# Designing a minibinder against a halobacterial DUF7344 protein

The target is a DUF7344 domain-containing protein from Halobacteria.

Target sequence: MEHTSRADRVNAEDVSTTNTAEQERSTAPDVVLSIVAHEHRRAILQILDQTDTEVMAISTLVERVAEHIQNGDQSADEHRQRVRTALHHIHLPKLDACGMIVHDTETNQVRKTTGEPGQELLATIESYVTRE

Starting binder: SLERLKRYKKEYEEAKEAYKRFLKNPPNGQYPFKEDAEDFKDLSLETQRKNIEYVIKAAKIILKLLDEEIKEEEQ

Predicted structure:
């Protein structure tokens, strides 16, 4: 019967296993799913991913999103204006806040972000979704 | 870290199941994400259904990738 002292066994089990202070560096799951849930936000990210320039004027982005999304029974002008309003007030601010784009309100441009894990993950999701 | 990956996996699984329940029985077209409820309330029910279907697919893909990453970290 081989026993070490009681004190030695208690200390061995209290090794810290936490590193939780670093867990807030990536985009949280509820934020990721919220961002991809809206077809307008998906269209924005797809259009920016497909362009070869780093920046796009918001007016150009509005036009391309409006072309990408079905307008149903609206006139083309009504559809474009609704897209413009939603991008300016809802979608671009949300994408900027989570770091997936840079929303430059002084120049009315959107810039791609680089090296962001959330944006790369979205591009990967899109590649799998198009395959089935 | 491995602990964070496993927590995210659980959160994505719970969200996926919540969206599946919405798809099966959509109460007035509301989404489970509180922050986006205002964005989506004016969309047609068909558009909301398509958005929910996309989110379920996205969650399945993310869970697959998380499982691979967790397996790598356990090595």
């Amino acid at each position: 019967m081989e026993h070490t002292s009681r004190a030695d066994r208690v200390n061995a089990e209290d090794v810290s296993t936490t590193n939780t202070a670093e867990q807030e560096r990536s985009t949280a799951p509820d934020v990721v799913l919220s961002i991809v849930a809206h077809e307008h936000r998906r269209a924005i990210l797809q259009i920016l991913d497909q362009t070869d320039t780093e920046v796009m004027a918001i007016s150009t982005l509005v036009e391309r999103v409006a072309e990408h999304i079905q307008n149903g029974d609206q006139s083309a002008d009504e559809h474009r204006q609704r897209v413009r309003t939603a991008l300016h007030h809802i979608h671009l601010p949300k994408l900027d806040a989570c770091g997936m784009i840079v929303h430059d309100t002084e120049t009315n441009q959107v810039r791609k972000t680089t090296g962001e894990p959330g944006q790369e993950l979205l591009a990967t999701i899109e590649s799998y979704v198009t395959r089935e | 870290s491995l602990e964070r990956l496993k927590r995210y996996k659980k959160e994505y699984e719970e969200a996926k199941e919540a969206y599946k329940r919405f798809l099966k029985n959509p109460p007035n077209g509301q989404y489970p994400f509180k922050e986006d409820a205002e964005d989506f309330k004016d969309l047609s029910l068909e558009t909301q259904r398509k958005n929910i279907e996309y989110v379920i697919k996205a969650a399945k893909i993310i869970l697959k990738l998380l499982d691979e990453e967790i397996k790598e970290e356990e090595q």

Every structure and outcome here is a computed prediction, and no binding has been measured.

## 1. Is this binder improved by Asp39Met and Ala59Tyr?

It appears not; predicted binding worsens sharply, so the starting design remains the baseline. The binder moves, trading position 39's salt bridge to target Arg41 for contacts with target Thr85, Ala86 and Ile90. Binder Tyr59 rests on target Leu33, which alanine only grazes. Either lost charge or added bulk could be responsible.

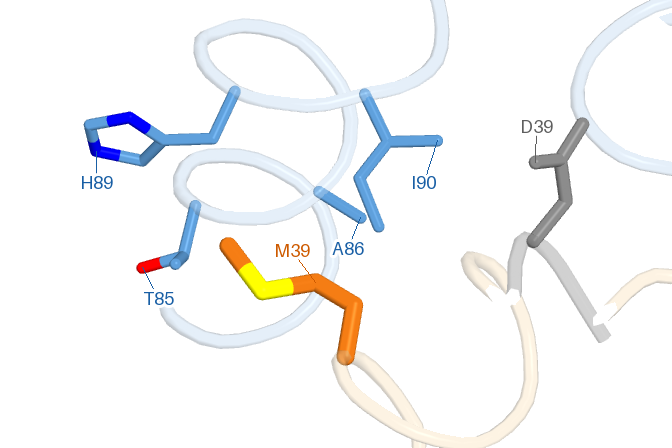
Asp39Met, with the old binder overlaid on the new pose, the old side chain gray, the new orange, and target Thr85, Ala86, His89 and Ile90 blue. The close-ups each come from a single predicted structure, whose polar contacts are dashed; the text follows the consensus of the predictions, so the two can differ.

## 2. Any binding benefit from Asp39Glu?

Yes, a predicted benefit, and this becomes the baseline. Glutamate keeps the salt bridge to target Arg41 and also meets target His38 and Ile90. Its extra methylene probably adds reach while preserving the charge this basic patch favors.

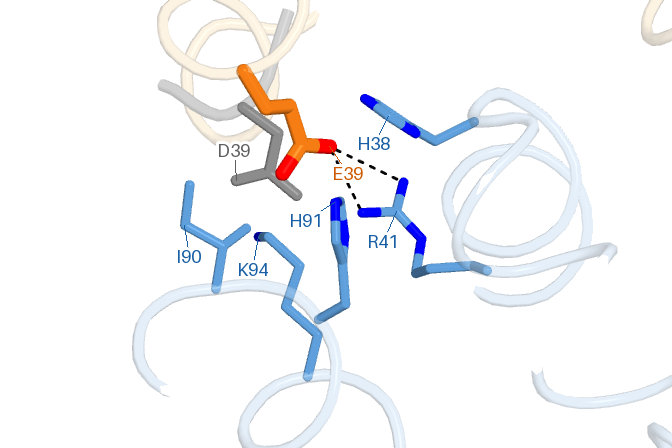
Asp39Glu beside target His38, Arg41, Ile90 and Lys94.

## 3. True or false: the Ala15Gly, Phe40Thr variant is predicted to bind less tightly than the baseline?

False; it is predicted to bind more tightly, and both replacements are kept. Binder position 15 still only brushes target Leu33, while Thr40 gives up phenylalanine's contacts with target Ala37 and His38. Binder Glu39 gains a salt bridge to target Lys94 as binder Asp36 loses its bridge to target Arg41. These exchanges do not clearly explain the gain.

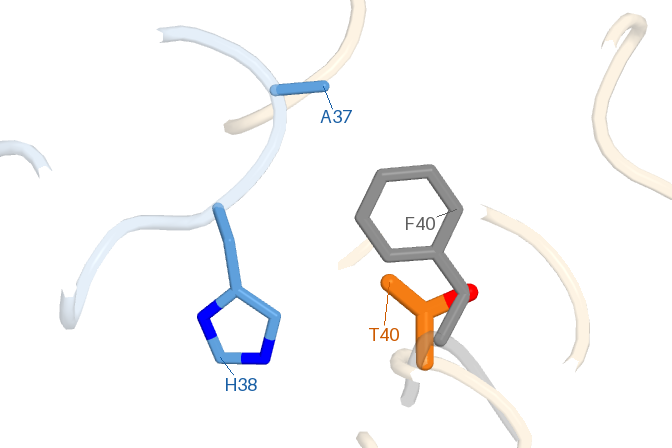
Phe40Thr beside target Ala37 and His38.

## 4. Is the Thr47Asp, Ile62Asp variant an improvement over the baseline?

No, it is a predicted step backward. Binder Asp47 puts a negative charge near target Glu39, and binder Asp62 loses isoleucine's hydrophobic fit against target Leu121 and Ile125. Repulsion and lost packing may both contribute.

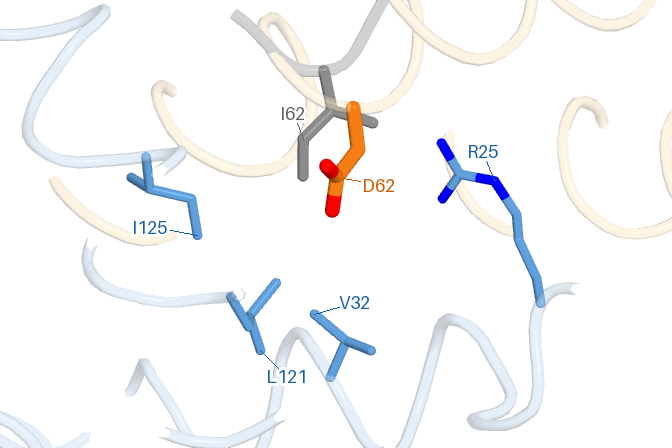
Ile62Asp with target Arg25, Val32, Leu121 and Ile125.

## 5. Is this binder improved by Glu35Gln?

It appears not; predicted binding is about the same, and Glu35 stays. Either side chain only skims target Lys94, suggesting that this charge contributes little.

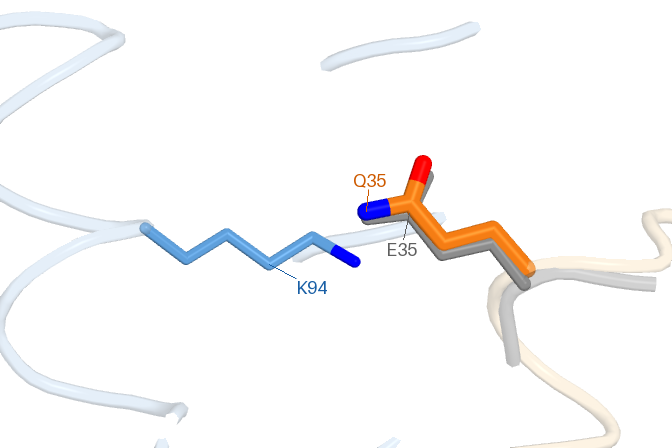
Glu35Gln near target Lys94.

## 6. Any binding benefit from Glu11Gly and Thr40Gln?

Yes, a predicted benefit, and both join the baseline. Binder Gly11 loses most of glutamate's contact with target Pro29. Binder Gln40 hydrogen-bonds to the backbone of target Ala37, whereas threonine has no lasting contact. The longer amide's reach is a plausible cause, though it is not tested alone.

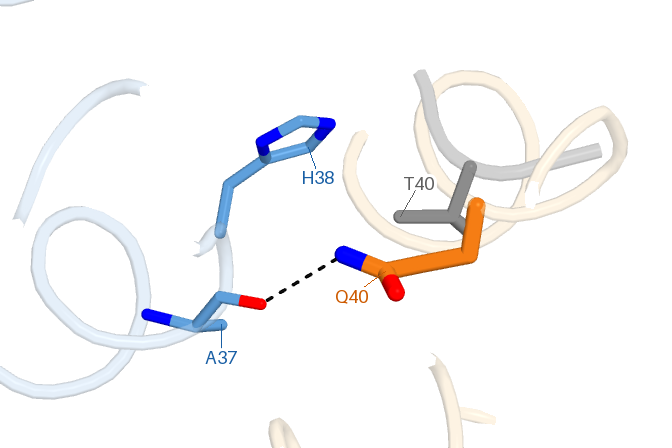
Thr40Gln beside target Ala37 and His38.

## 7. True or false: the Phe22Tyr, Pro26Gly variant is predicted to bind less tightly than the baseline?

False; modelled binding tightens, and both are carried forward. Neither position consistently touches the target before or after. Binder Phe33 gains contact with target Leu33, so the effect may be indirect, perhaps through the binder's loop.

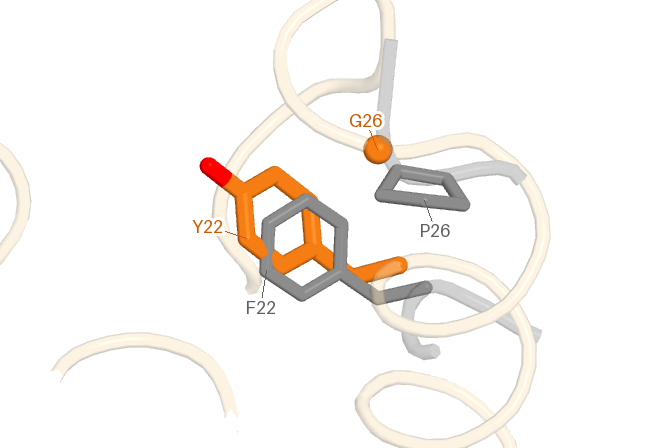
Phe22Tyr and Pro26Gly, with no target residue close enough to draw.

## 8. Is the Leu66Gln, Glu69Gln variant an improvement over the baseline?

No, it is a large predicted step backward. Neither original residue has a steady target partner, and binder Gln66 merely grazes target Pro29. Yet the binder repositions, its Arg4 and Tyr8 losing target Glu24. Local contacts do not explain this; leucine may help support the binder's own fold.

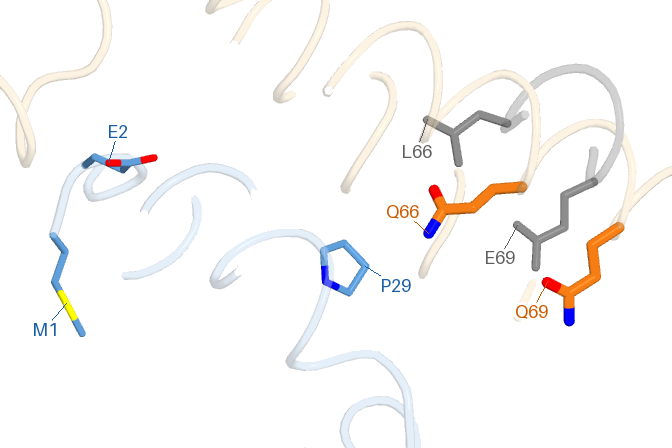
Leu66Gln and Glu69Gln with target Met1, Glu2 and Pro29.

## 9. Is this binder improved by Tyr8His and Asn51Ala?

It appears not; computed binding worsens. Binder His8 keeps target Pro29 but loses tyrosine's contacts with target Thr27 and Ala28 and its hydrogen bond to the target's Glu24 backbone. Binder Ala51 cannot make asparagine's hydrogen bonds to target Arg42 and the backbone of target Ala37 and Glu39. Either loss could matter.

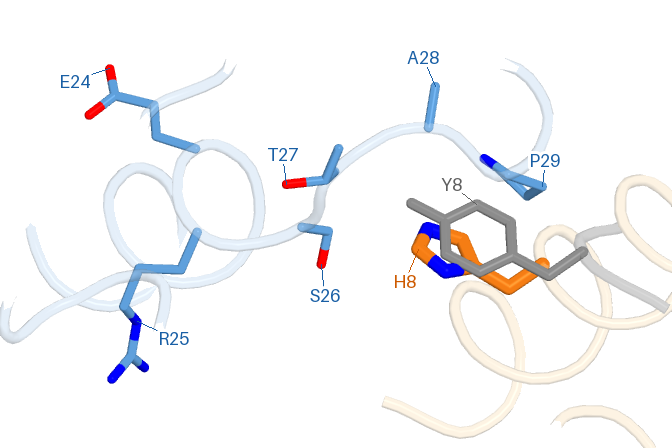
Tyr8His beside target Glu24 through Pro29.

## 10. Any binding benefit from Asn51Phe and Tyr54Glu?

None; the pair is a severe predicted liability. The binder cannot be placed reliably, so its new contacts are unknown. Phenylalanine lacks the hydrogen-bonding amide of binder Asn51. Glutamate seems a poor substitute for binder Tyr54, which lies against target Val36, Arg42, Ile125 and Val129 and hydrogen-bonds to the target's acidic Glu126.

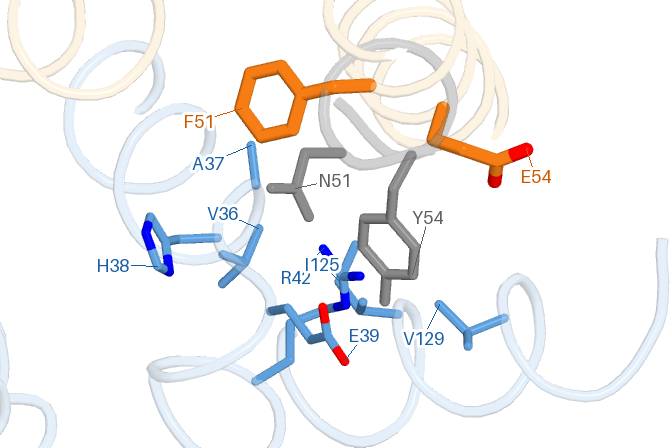
Asn51Phe and Tyr54Glu with target Val36, Ala37, Arg42, Ile125 and Val129.

## 11. True or false: the Phe33Val, Ala58Ile variant is predicted to bind less tightly than the baseline?

True, predicted binding is weaker. Binder Val33 loses the ring's contacts with target Asp30 and Leu33, while binder Ile58 meets target Ile125 just as alanine does. Valine may be too short, or isoleucine too bulky.

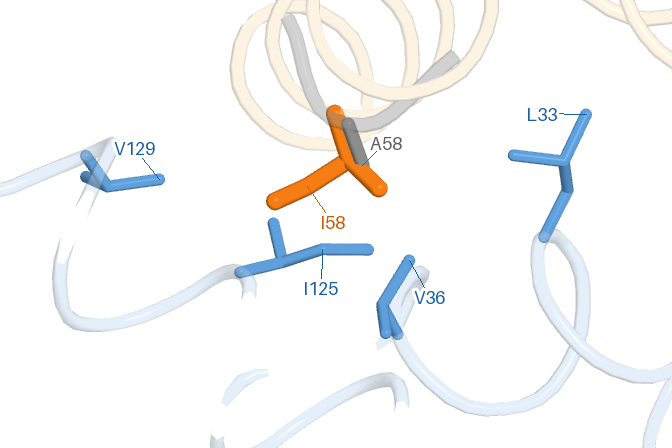
Ala58Ile with target Leu33, Val36, Ile125 and Val129.

## 12. Is the Gly11Ser, Tyr54Ile variant an improvement over the baseline?

No, it is a predicted step backward. Binder Ser11 gains firmer contact with target Pro29. Binder Ile54 retains target Arg42 and Val129 but loses target Val36, Ile125 and the hydrogen bond to Glu126. Losing tyrosine's ring and hydroxyl is a plausible cause, though serine's part is unresolved.

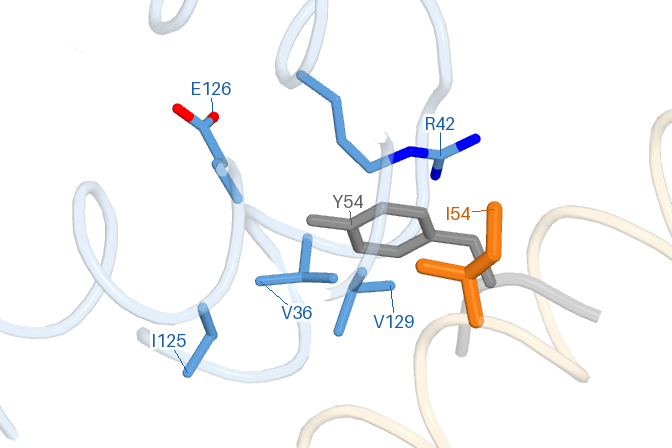
Tyr54Ile with target Val36, Arg42, Ile125, Glu126 and Val129.

## 13. Is this binder improved by Tyr12Ser and Glu69Gln?

It appears not; predicted binding worsens greatly. Binder Tyr12 covers target Pro29, Val32 and Leu33 and hydrogen-bonds to the target's Thr27 backbone. The small serine keeps none of this, and the binder settles differently. Binder position 69 remains without a steady target partner.

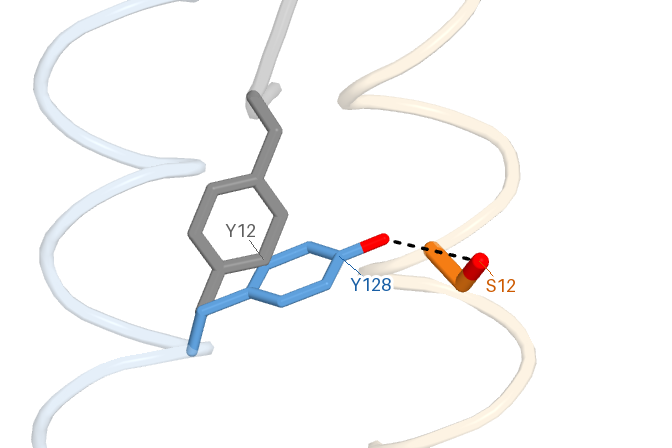
Tyr12Ser with target Tyr128, the old binder overlaid on the new pose.

## 14. Any binding benefit from Arg4His and Tyr8Phe?

None; together they are a major predicted liability. The binder shifts, and both positions let go of the target stretch from Glu24 to Pro29. Phenylalanine lacks tyrosine's hydrogen-bonding hydroxyl, and histidine lacks arginine's reach and reliable charge, so either could contribute.

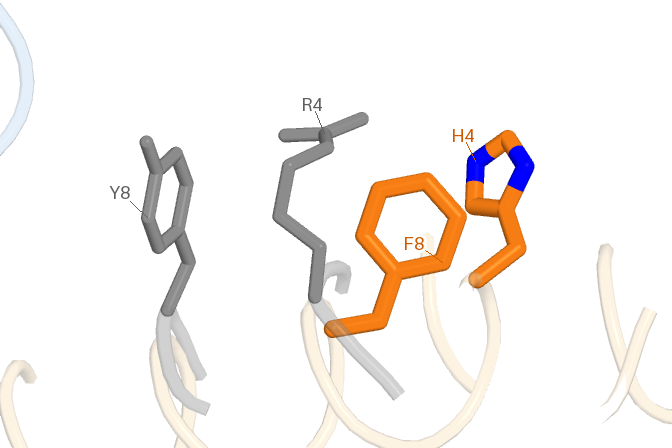
Arg4His and Tyr8Phe, the old binder overlaid on the new pose, with no target residue close enough to draw.

## 15. True or false: the Tyr12His, Glu39Asn variant is predicted to bind less tightly than the baseline?

True, modelled binding is far weaker. The binder reorients, and its His12 leaves tyrosine's hydrophobic patch to hydrogen-bond with target Asp96 and His103. Neutral binder Asn39 hydrogen-bonds to target His38 but forfeits the salt bridges to target Arg41 and Lys94. The new bonds apparently fail to compensate.

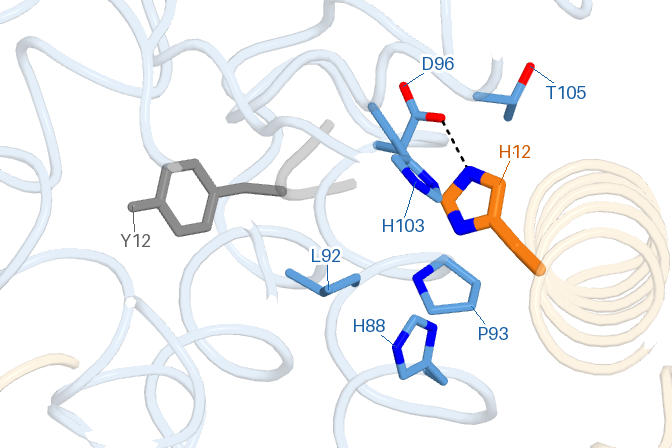
Tyr12His with target Leu92, Pro93, Asp96 and His103, the old binder overlaid on the new pose.

## 16. Is the Val55Trp variant an improvement over the baseline?

No, it is a predicted step backward. Valine nestles against target Leu33, Val36 and Ala37, whereas tryptophan keeps only Leu33. The large ring probably does not fit: the binder moves, and its Tyr8 loses target Glu24, Ala28 and Pro29.

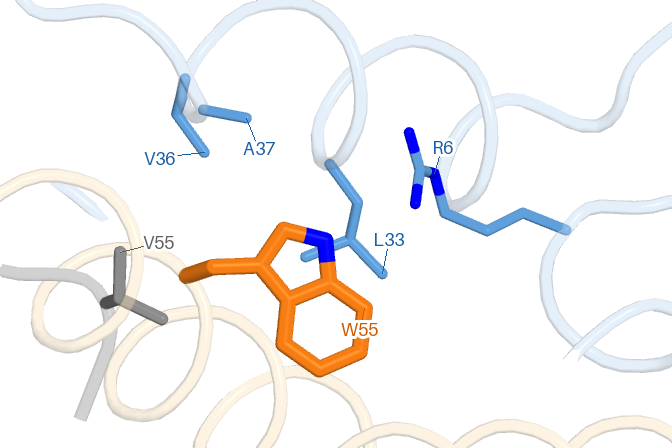
Val55Trp with target Arg6, Leu33, Val36 and Ala37.

## 17. Is this binder improved by Tyr12Lys?

It appears not; predicted binding is far worse. Lysine holds none of tyrosine's contacts, the binder is displaced, and its Arg4 and Tyr8 lose target Glu24. This replacement isolates position 12 and suggests that a flexible, charged chain cannot stand in for tyrosine on the hydrophobic patch.

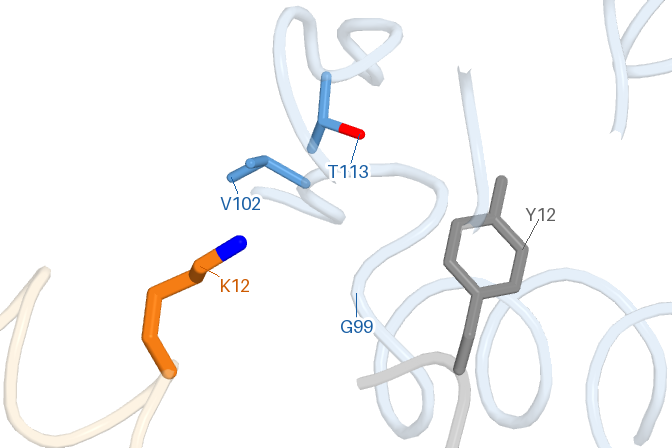
Tyr12Lys with target Gly99, Val102 and Thr113, the old binder overlaid on the new pose.

## 18. Any binding benefit from Lys57Arg and Ala58Phe?

None; the pair is a predicted liability. Binder Arg57 loosens lysine's contact with target Val129. Binder Phe58 keeps target Ile125 and adds target Val32, Leu33, Val36 and Leu122, but binder Tyr8 and Tyr12 lose their hold on target Thr27. Extra packing here may come at the first helix's expense.

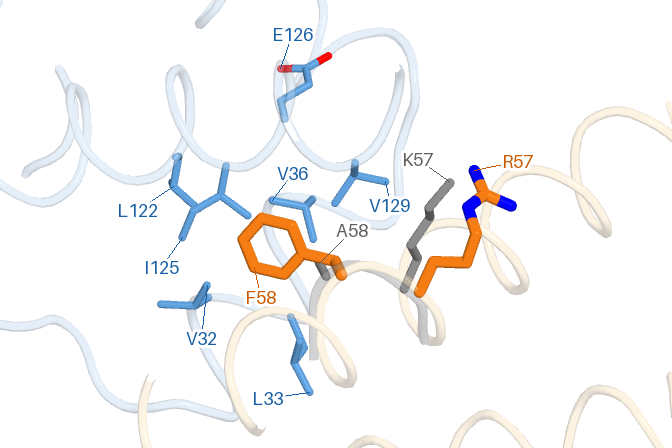
Lys57Arg and Ala58Phe with target Val32, Leu33, Val36, Leu122, Ile125 and Val129.

## Which design comes out best?

Variant 7 does, with a confidently modelled interface and far better predicted binding than the start. Relative to the starting binder, it carries Glu11Gly, Ala15Gly, Phe22Tyr, Pro26Gly, Asp39Glu and Phe40Gln.

Its sequence: SLERLKRYKKGYEEGKEAYKRYLKNGPNGQYPFKEDAEEQKDLSLETQRKNIEYVIKAAKIILKLLDEEIKEEEQ

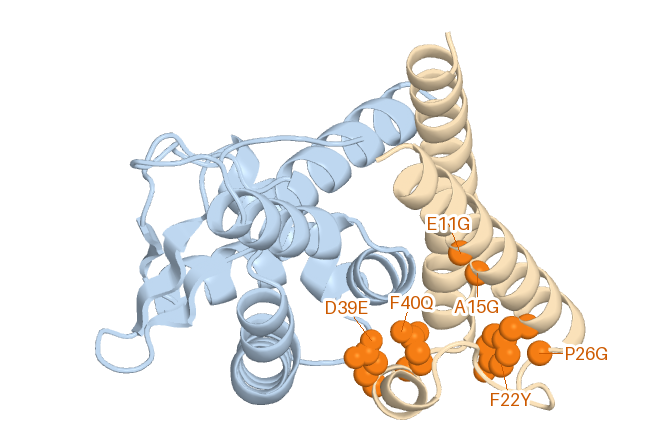
The whole final complex, with the target pale blue, the binder pale orange and side chains that differ from the start as orange spheres.

## What does this target want from a binder?

The predictions favor tyrosines that combine packing with hydrogen bonding: binder Tyr8 and Tyr12 along target Glu24 to Leu33, and binder Tyr54 among target Val36, Ile125, Glu126 and Val129. Only Tyr12 is tested alone.

They favor glutamate at binder position 39, facing target Arg41 and Lys94, and amides at binder positions 40 and 51 to bond with the backbone around target Ala37. Hydrophobic support comes from the binder's aromatic Phe33, compact Val55 and Ala58, and aliphatic Ile62. Of these positions, only 39 and 55 are tested singly.

The predictions disfavor bulk at binder position 55 and, on paired evidence, bulk at 58, a neutral residue at 39, and acids facing target Glu39, Leu121 or Ile125. Above all, they favor keeping the binder's first helix seated, since new contacts elsewhere repeatedly fail to make up for losing its grip.